# Editing a nanobody against a PadR family regulator

The target is a PadR family transcriptional regulator from Euryarchaeota.

Target sequence: MRDHKHQGRGFLSFLILWMLRNDKMNGSEITDEMEKRKGRRFSPGTIYPVLKKLKDKGLIIDDEEKRYSLTEKGKKELIIRIDNFFKSFHDLEEMRKYRNDYEQ

Starting nanobody, numbered sequentially along its chain: QVQLQESGGGLVQPGGSLRLSCAASGFTFDDSVNSWVRQAPGEGREWVSSILEVIGITYYDDSVKGRFTIARDNVKNTLYLLMDSLKSDDTAVYYCTTGSLSDDGYVVRIVWGQGTQVTVSS

Here is the predicted structure of the unmutated complex.
Amino acid sequence: MRDHKHQGRGFLSFLILWMLRNDKMNGSEITDEMEKRKGRRFSPGTIYPVLKKLKDKGLIIDDEEKRYSLTEKGKKELIIRIDNFFKSFHDLEEMRKYRNDYEQ
Amino acid sequence: QVQLQESGGGLVQPGGSLRLSCAASGFTFDDSVNSWVRQAPGEGREWVSSILEVIGITYYDDSVKGRFTIARDNVKNTLYLLMDSLKSDDTAVYYCTTGSLSDDGYVVRIVWGQGTQVTVSS
């Protein structure tokens, strides 16, 4: 179970921001969608701390029905993370050269 | 010990098709970002395609869009590149890669396979 506790945490905030891009979702709906995508169910002890961090950073807000949505800051953050994803592929030539230099 | 092994390359005529396979051992793909990268003789390396299945995103370089398809089989723990309508410009060594998506969106800790040669020649 240790692998499940730490597995996937590095991208969970990205995935949550992505899921909220067009819709409001409550915590149960977020958990269900993650289960569909990941093939396993994440516990509230995994999902809710990430939701709290995103809310504390002002990236998401909830309404009176506990549905989460992106703030304007959250939308901008999602765009930045998408750009960073594509930047990783722009650096592939440099990464290959670095590996080759290290191996020499 | 994470290892990637490509296969399925070979000599093919223009207009032909190939399916490249990349078998993973020592780990499962799960949440990883999986990519194909190619390098022609004497050239720099070129990003071909990526799949991040958990987000439902695929990416193709413009030079291969509509001709190549990236796919992932989680049961066999294998990444594929289905290549159709091959051209001489597609001649290269094709590498499989896997990496992790960081919280700020970068792909990090990239592991490379050893490559498989694709040669498109009449």

All structures and outcomes here are computed rather than measured, with each effect judged by comparing predicted interfaces.

## Variant 1: Asp104Tyr

What does an aromatic ring do at binder position 104, in CDR3?

Prediction: Asp104Tyr leaves predicted binding about unchanged. Tyrosine adds contact with target Arg81 and keeps the hydrogen bond to Asn84. That bond uses the binder's backbone, which may explain the tolerance. The starting design remains the running best.

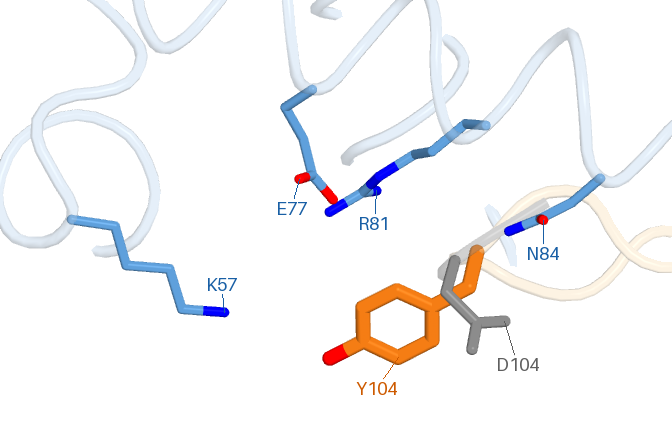
Asp104Tyr, with the old side chain gray, the new one orange, and target residues including Arg81 and Asn84 blue. Each close-up shows one of several predicted models, with close polar atoms joined by dashes; some don't hold up in repeat predictions, and the text doesn't count them.

## Variant 2: Val33Tyr

How does tyrosine compare with valine in CDR1?

Prediction: Val33Tyr scores far below the running best and is dropped. Valine rests against target Phe85, whereas the variant cannot be placed reliably. The ring may be too bulky for this site.

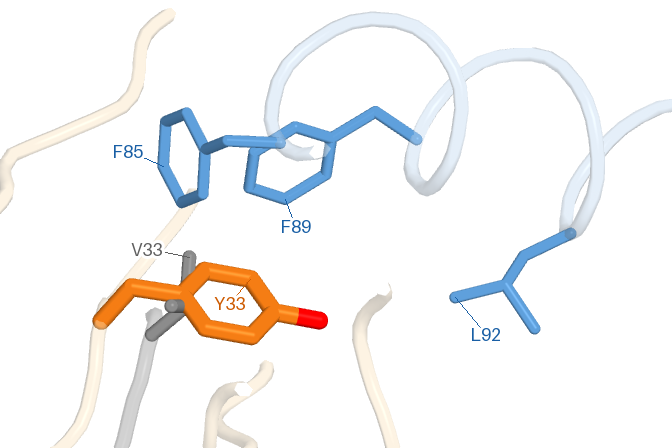
Val33Tyr beside target Phe85, Phe89 and Leu92.

## Variant 3: Ile55Met

What follows when a branched CDR2 side chain becomes unbranched?

Prediction: Ile55Met is expected to help and joins the running best. Both residues touch target Phe14 and Trp18, so the list of partners does not explain the gain. Flexible methionine may fit these rings better. Binder Asp103 also gains hydrogen bonds to the target backbone at Ser13 and Phe14.

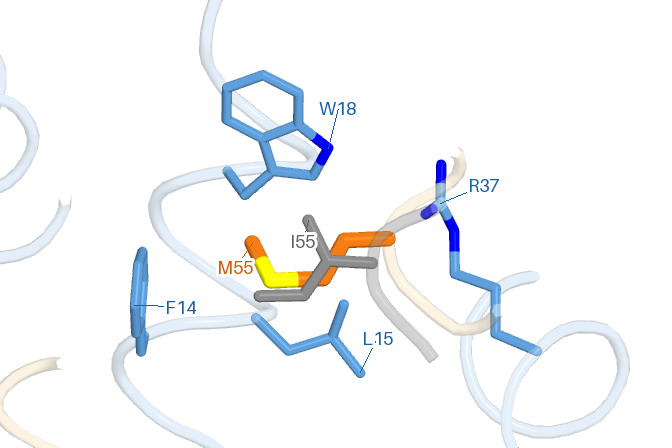
Ile55Met among target Phe14, Leu15, Trp18 and Arg37.

## Variant 4: Tyr106Phe

Does removing this CDR3 hydroxyl matter?

Prediction: Tyr106Phe scores about level with the running best, so tyrosine stays. The hydrogen bond to target Asn84 disappears while the ring still lies against that residue, suggesting the hydroxyl contributes little.

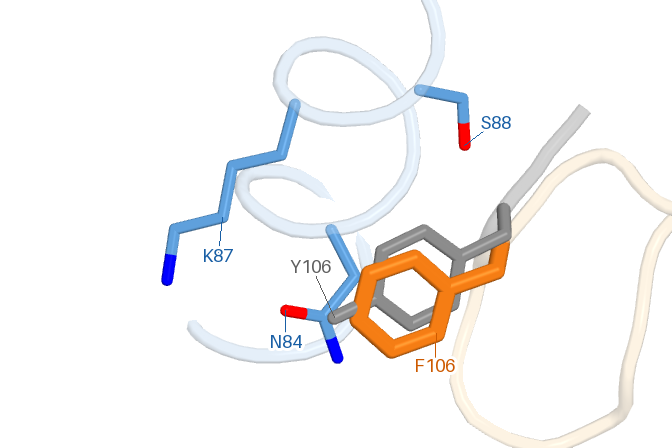
Tyr106Phe near target Asn84, Lys87 and Ser88.

## Variant 5: Leu101Val

What does shortening a hydrophobic CDR3 residue do?

Prediction: With Leu101Val the modelled interaction gets stronger, and the edit is kept. Valine retains target Phe11 and Phe14 and adds Phe85. The binder shifts, bringing its Ser50 against target Phe89 and its Leu52 against target Phe11. The shorter side chain may let the surfaces settle together.

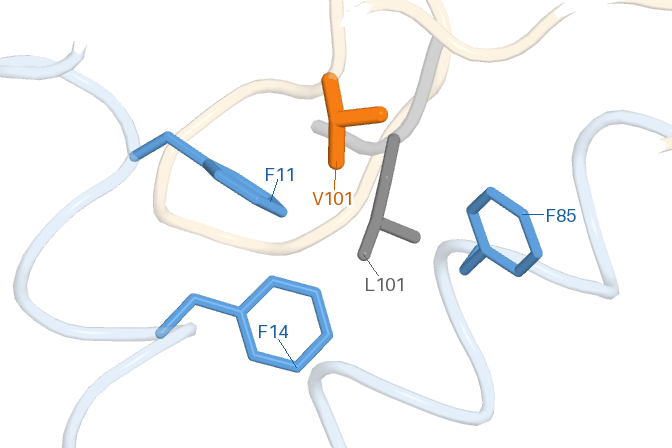
Leu101Val with target Phe11, Phe14 and Phe85.

## Variant 6: Gly56Ala/Tyr59Phe

How does CDR2 respond to gaining a methyl and losing a hydroxyl?

Prediction: Gly56Ala/Tyr59Phe reduces predicted binding and is discarded. Position 56 still only grazes target Arg37, while the ring at 59 keeps target Phe86 and adds Phe85 in a shifted pose. These contacts do not explain the decline, and neither edit is isolated.

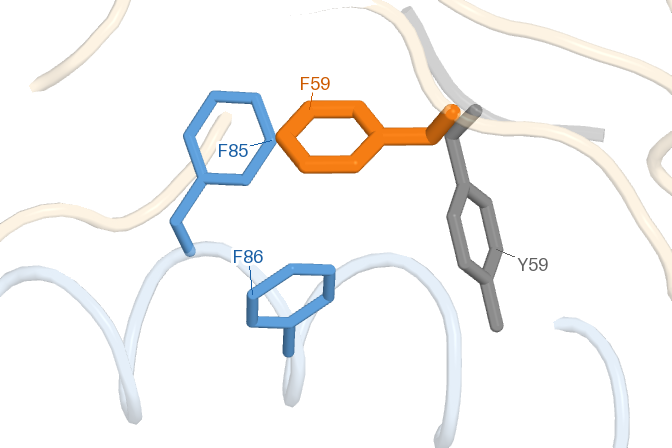
Tyr59Phe beside target Phe85 and Phe86.

## Variant 7: Ile57Leu/Thr58Ile

What comes of changing these CDR2 neighbours together?

Prediction: Ile57Leu/Thr58Ile is predicted to stabilize the complex, and both edits carry forward. Where isoleucine at 57 met only target Trp18, leucine also reaches Phe85 and Phe86. Position 58, previously without a consistent partner, brushes target Phe86. Broader hydrophobic coverage plausibly helps, though the credit belongs to the pair.

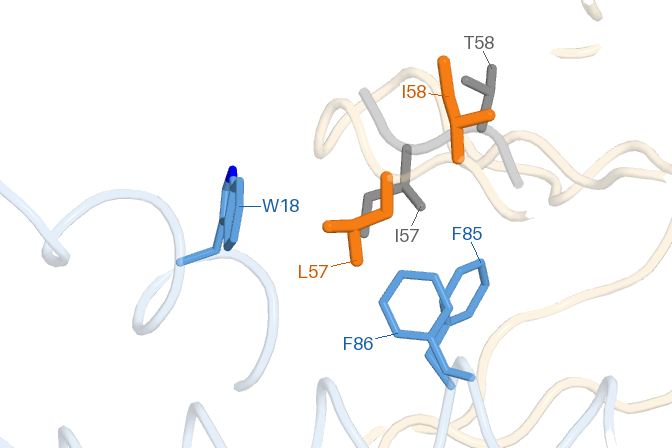
Ile57Leu/Thr58Ile with target Trp18, Phe85 and Phe86.

## Variant 8: Leu57Ile/Asp104Gly

What if CDR2 regains isoleucine while CDR3 takes a glycine?

Prediction: Leu57Ile/Asp104Gly is expected to hurt, so neither edit stays. Position 57 loses target Phe85 and Phe86, while glycine preserves the backbone bond to target Asn84. The lost packing is a likely cause, but added loop flexibility could contribute.

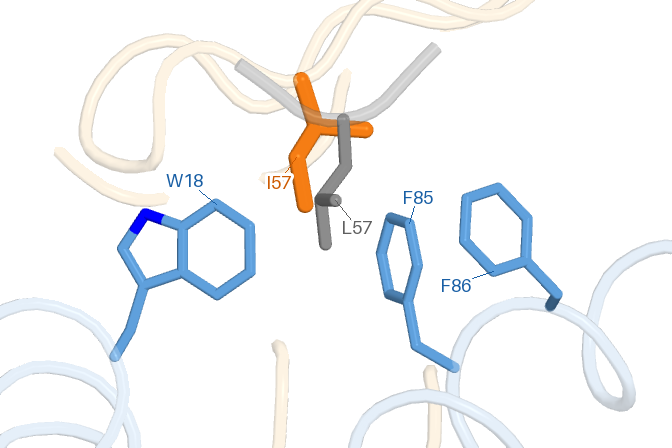
Leu57Ile near target Trp18, Phe85 and Phe86.

## Variant 9: Asp104Tyr

How does this CDR3 edit fare in the current running best?

Prediction: Asp104Tyr again makes little difference to predicted binding and is left out. Tyrosine leans on target Arg81 and keeps the backbone bond to Asn84. An extra contact need not improve a design.

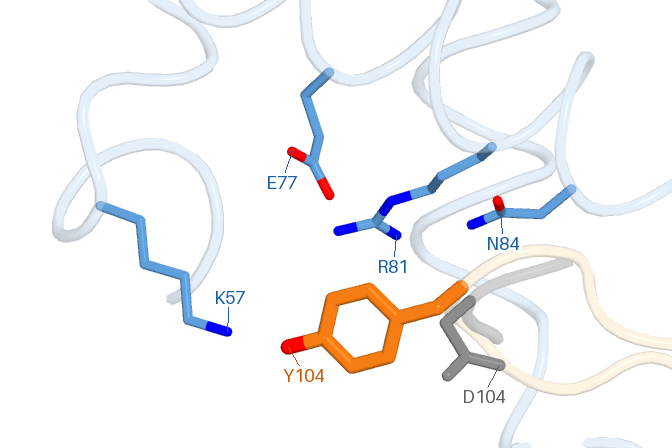
Asp104Tyr with target Lys57, Glu77, Arg81 and Asn84.

## Variant 10: Ser102Val

What happens when a small polar CDR3 residue turns hydrophobic?

Prediction: Ser102Val weakens the modelled interaction, and serine stays. Like serine, valine only skims target Phe11 and Phe14, now also Gly10. The pose moves, and despite gains elsewhere, binder Leu57 loses target Phe85 and Phe86, and binder Tyr59 loses Phe86. The cost may therefore arise in another loop.

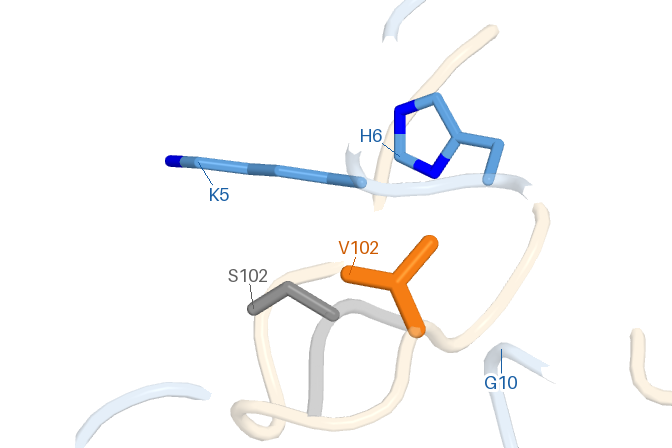
Ser102Val near target Lys5, His6 and Gly10.

## Variant 11: Asp104Leu/Gly105Met

What do adjacent hydrophobic side chains do in CDR3?

Prediction: Asp104Leu/Gly105Met is predicted to destabilize the complex greatly and is rejected. The backbone bonds persist, leucine meets target Arg81, and methionine reaches target Phe11, Phe14, Arg81 and Phe85. However, the binder moves and its Leu57 leaves target Trp18, Phe85 and Phe86. Bulk replacing glycine may pry CDR2 away, although that edit is not tested alone.

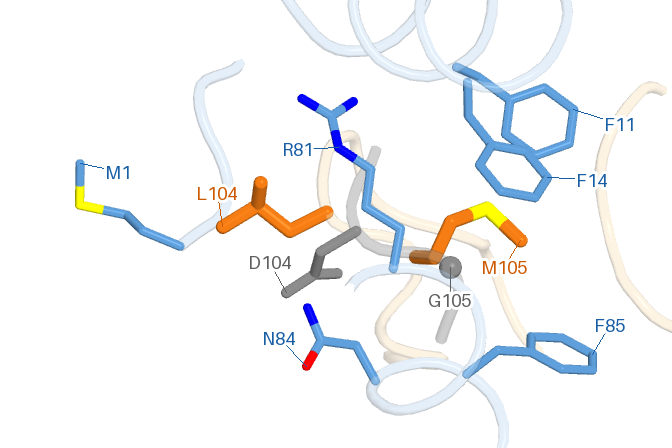
Asp104Leu/Gly105Met among target Phe11, Phe14, Arg81, Asn84 and Phe85.

## Variant 12: Tyr106Ser

How does a hydroxyl without a ring perform at this CDR3 position?

Prediction: Tyr106Ser scores below the running best and is set aside. Tyrosine's packing and hydrogen bond with target Asn84 give way to glancing contacts, and the shifted binder loses some CDR2 packing. Since phenylalanine is tolerated, the ring appears to be what matters.

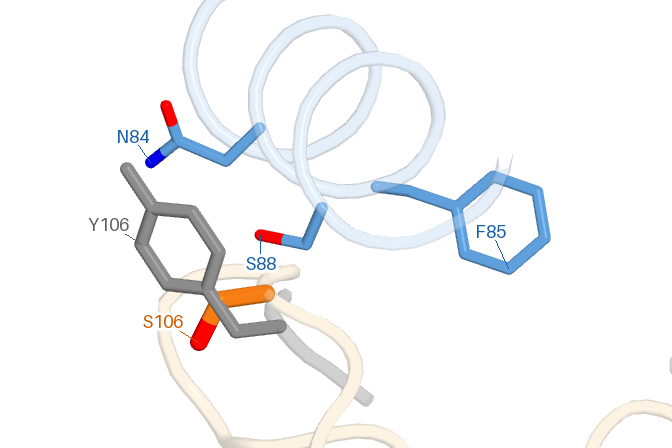
Tyr106Ser beside target Asn84, Phe85 and Ser88.

## Variant 13: Met55Leu/Val101Leu

What does leucine do at these CDR2 and CDR3 sites?

Prediction: Predicted binding is reduced by Met55Leu/Val101Leu, and both edits are dropped. Position 55 trades target Phe11 and Phe14 for Leu15, while position 101 loses target Phe85. Undoing the favorable Leu101Val edit may account for the decline, leaving the effect of Met55Leu uncertain.

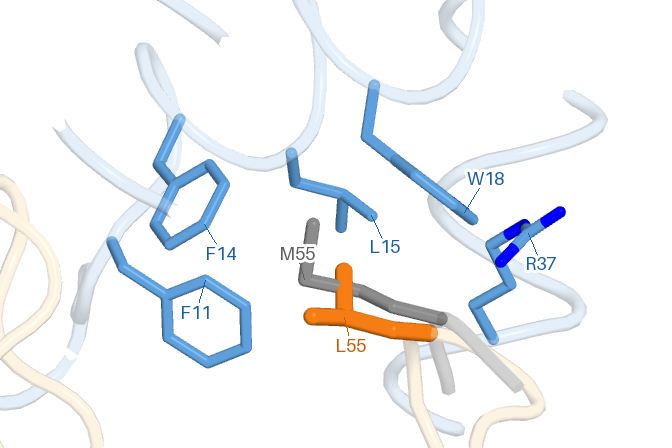
Met55Leu with target Phe11, Phe14, Leu15 and Trp18.

## Variant 14: Phe27Ile

Does replacing this CDR1 ring change the outcome?

Prediction: Phe27Ile is expected to be roughly neutral and is not adopted. Neither side chain consistently touches the target, which probably explains the indifference.

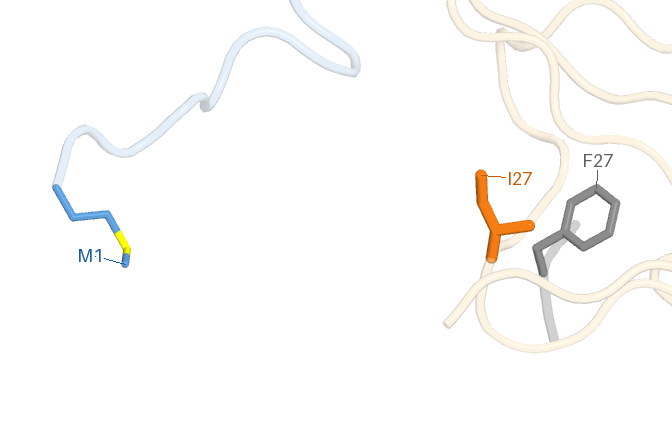
Phe27Ile with target Met1.

## Variant 15: Val101Gly

What follows from removing this CDR3 side chain altogether?

Prediction: The modelled interaction gets weaker with Val101Gly, so valine stays. Packing against target Phe11, Phe14 and Phe85 dwindles to a faint touch on Phe11. With leucine also scoring below valine, the site seems to prefer an intermediate size.

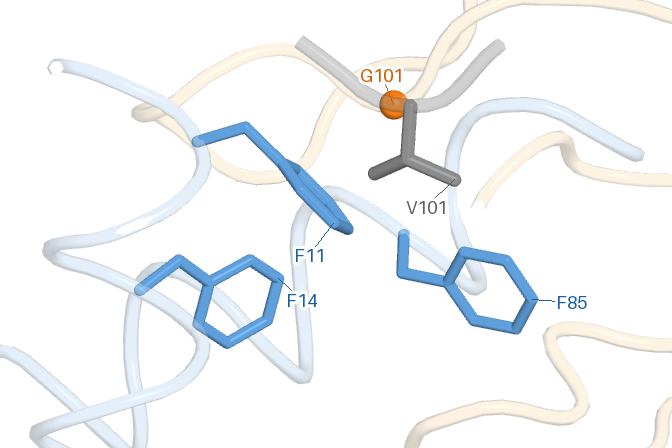
Val101Gly among target Phe11, Phe14 and Phe85.

## Variant 16: Met55Phe

How does an aromatic ring compare with methionine in CDR2?

Prediction: Met55Phe is expected to hurt, and methionine is retained. Phenylalanine keeps target Phe11, Phe14 and Trp18 and adds Leu15. Yet the pose changes, separating binder Asp31, Ser50 and Leu57 from their packing with target Lys38, Phe89 and Phe85, respectively. A rigid ring may fit only at the expense of other sites.

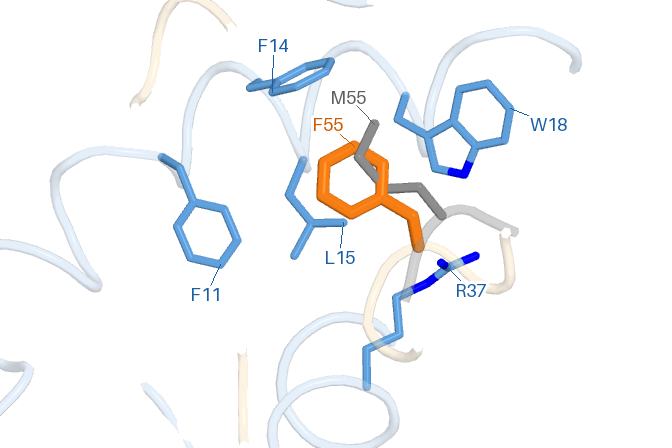
Met55Phe beside target Phe11, Phe14, Leu15 and Trp18.

## The final design

The overall best carries Ile55Met/Ile57Leu/Thr58Ile/Leu101Val. It scores far above the start, and its interface is predicted with moderate confidence.

Final sequence: QVQLQESGGGLVQPGGSLRLSCAASGFTFDDSVNSWVRQAPGEGREWVSSILEVMGLIYYDDSVKGRFTIARDNVKNTLYLLMDSLKSDDTAVYYCTTGSVSDDGYVVRIVWGQGTQVTVSS

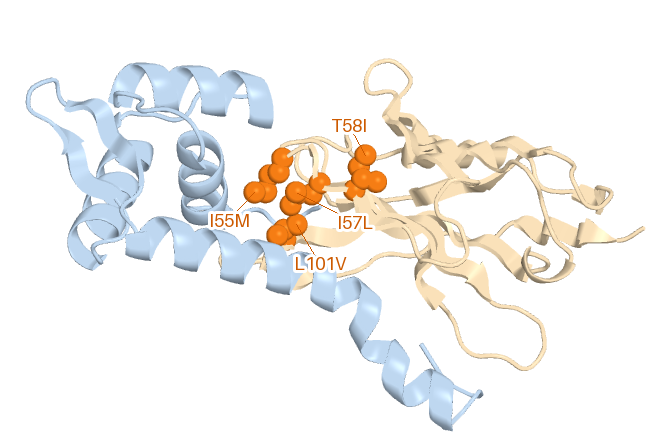
The whole final complex, with the target pale blue, the binder pale orange and the changed side chains as orange spheres.

## What this target wants from a binder

The predictions favor well-fitted aliphatic side chains against the target's aromatic surface of Phe11, Phe14, Trp18, Phe85, Phe86 and Phe89. On the binder, that means flexible methionine at 55, compact valine at 101, and leucine at 57 paired with isoleucine at 58. Position 106 prefers a ring, with or without its hydroxyl.

Binder Asp31 and Asp103 form salt bridges to target Lys38 and Arg81, and binder Trp47, Val54, Tyr59 and Val107 add packing, though no variant isolates their contributions.

The predictions argue against tyrosine at binder position 33, phenylalanine at 55, glycine at 101, valine at 102, serine at 106, and joint hydrophobic bulk at 104 and 105. They favor edits that preserve the whole interface, since several lower-scoring variants gain local contacts while pulling binder Leu57 away from target Phe85 or Phe86.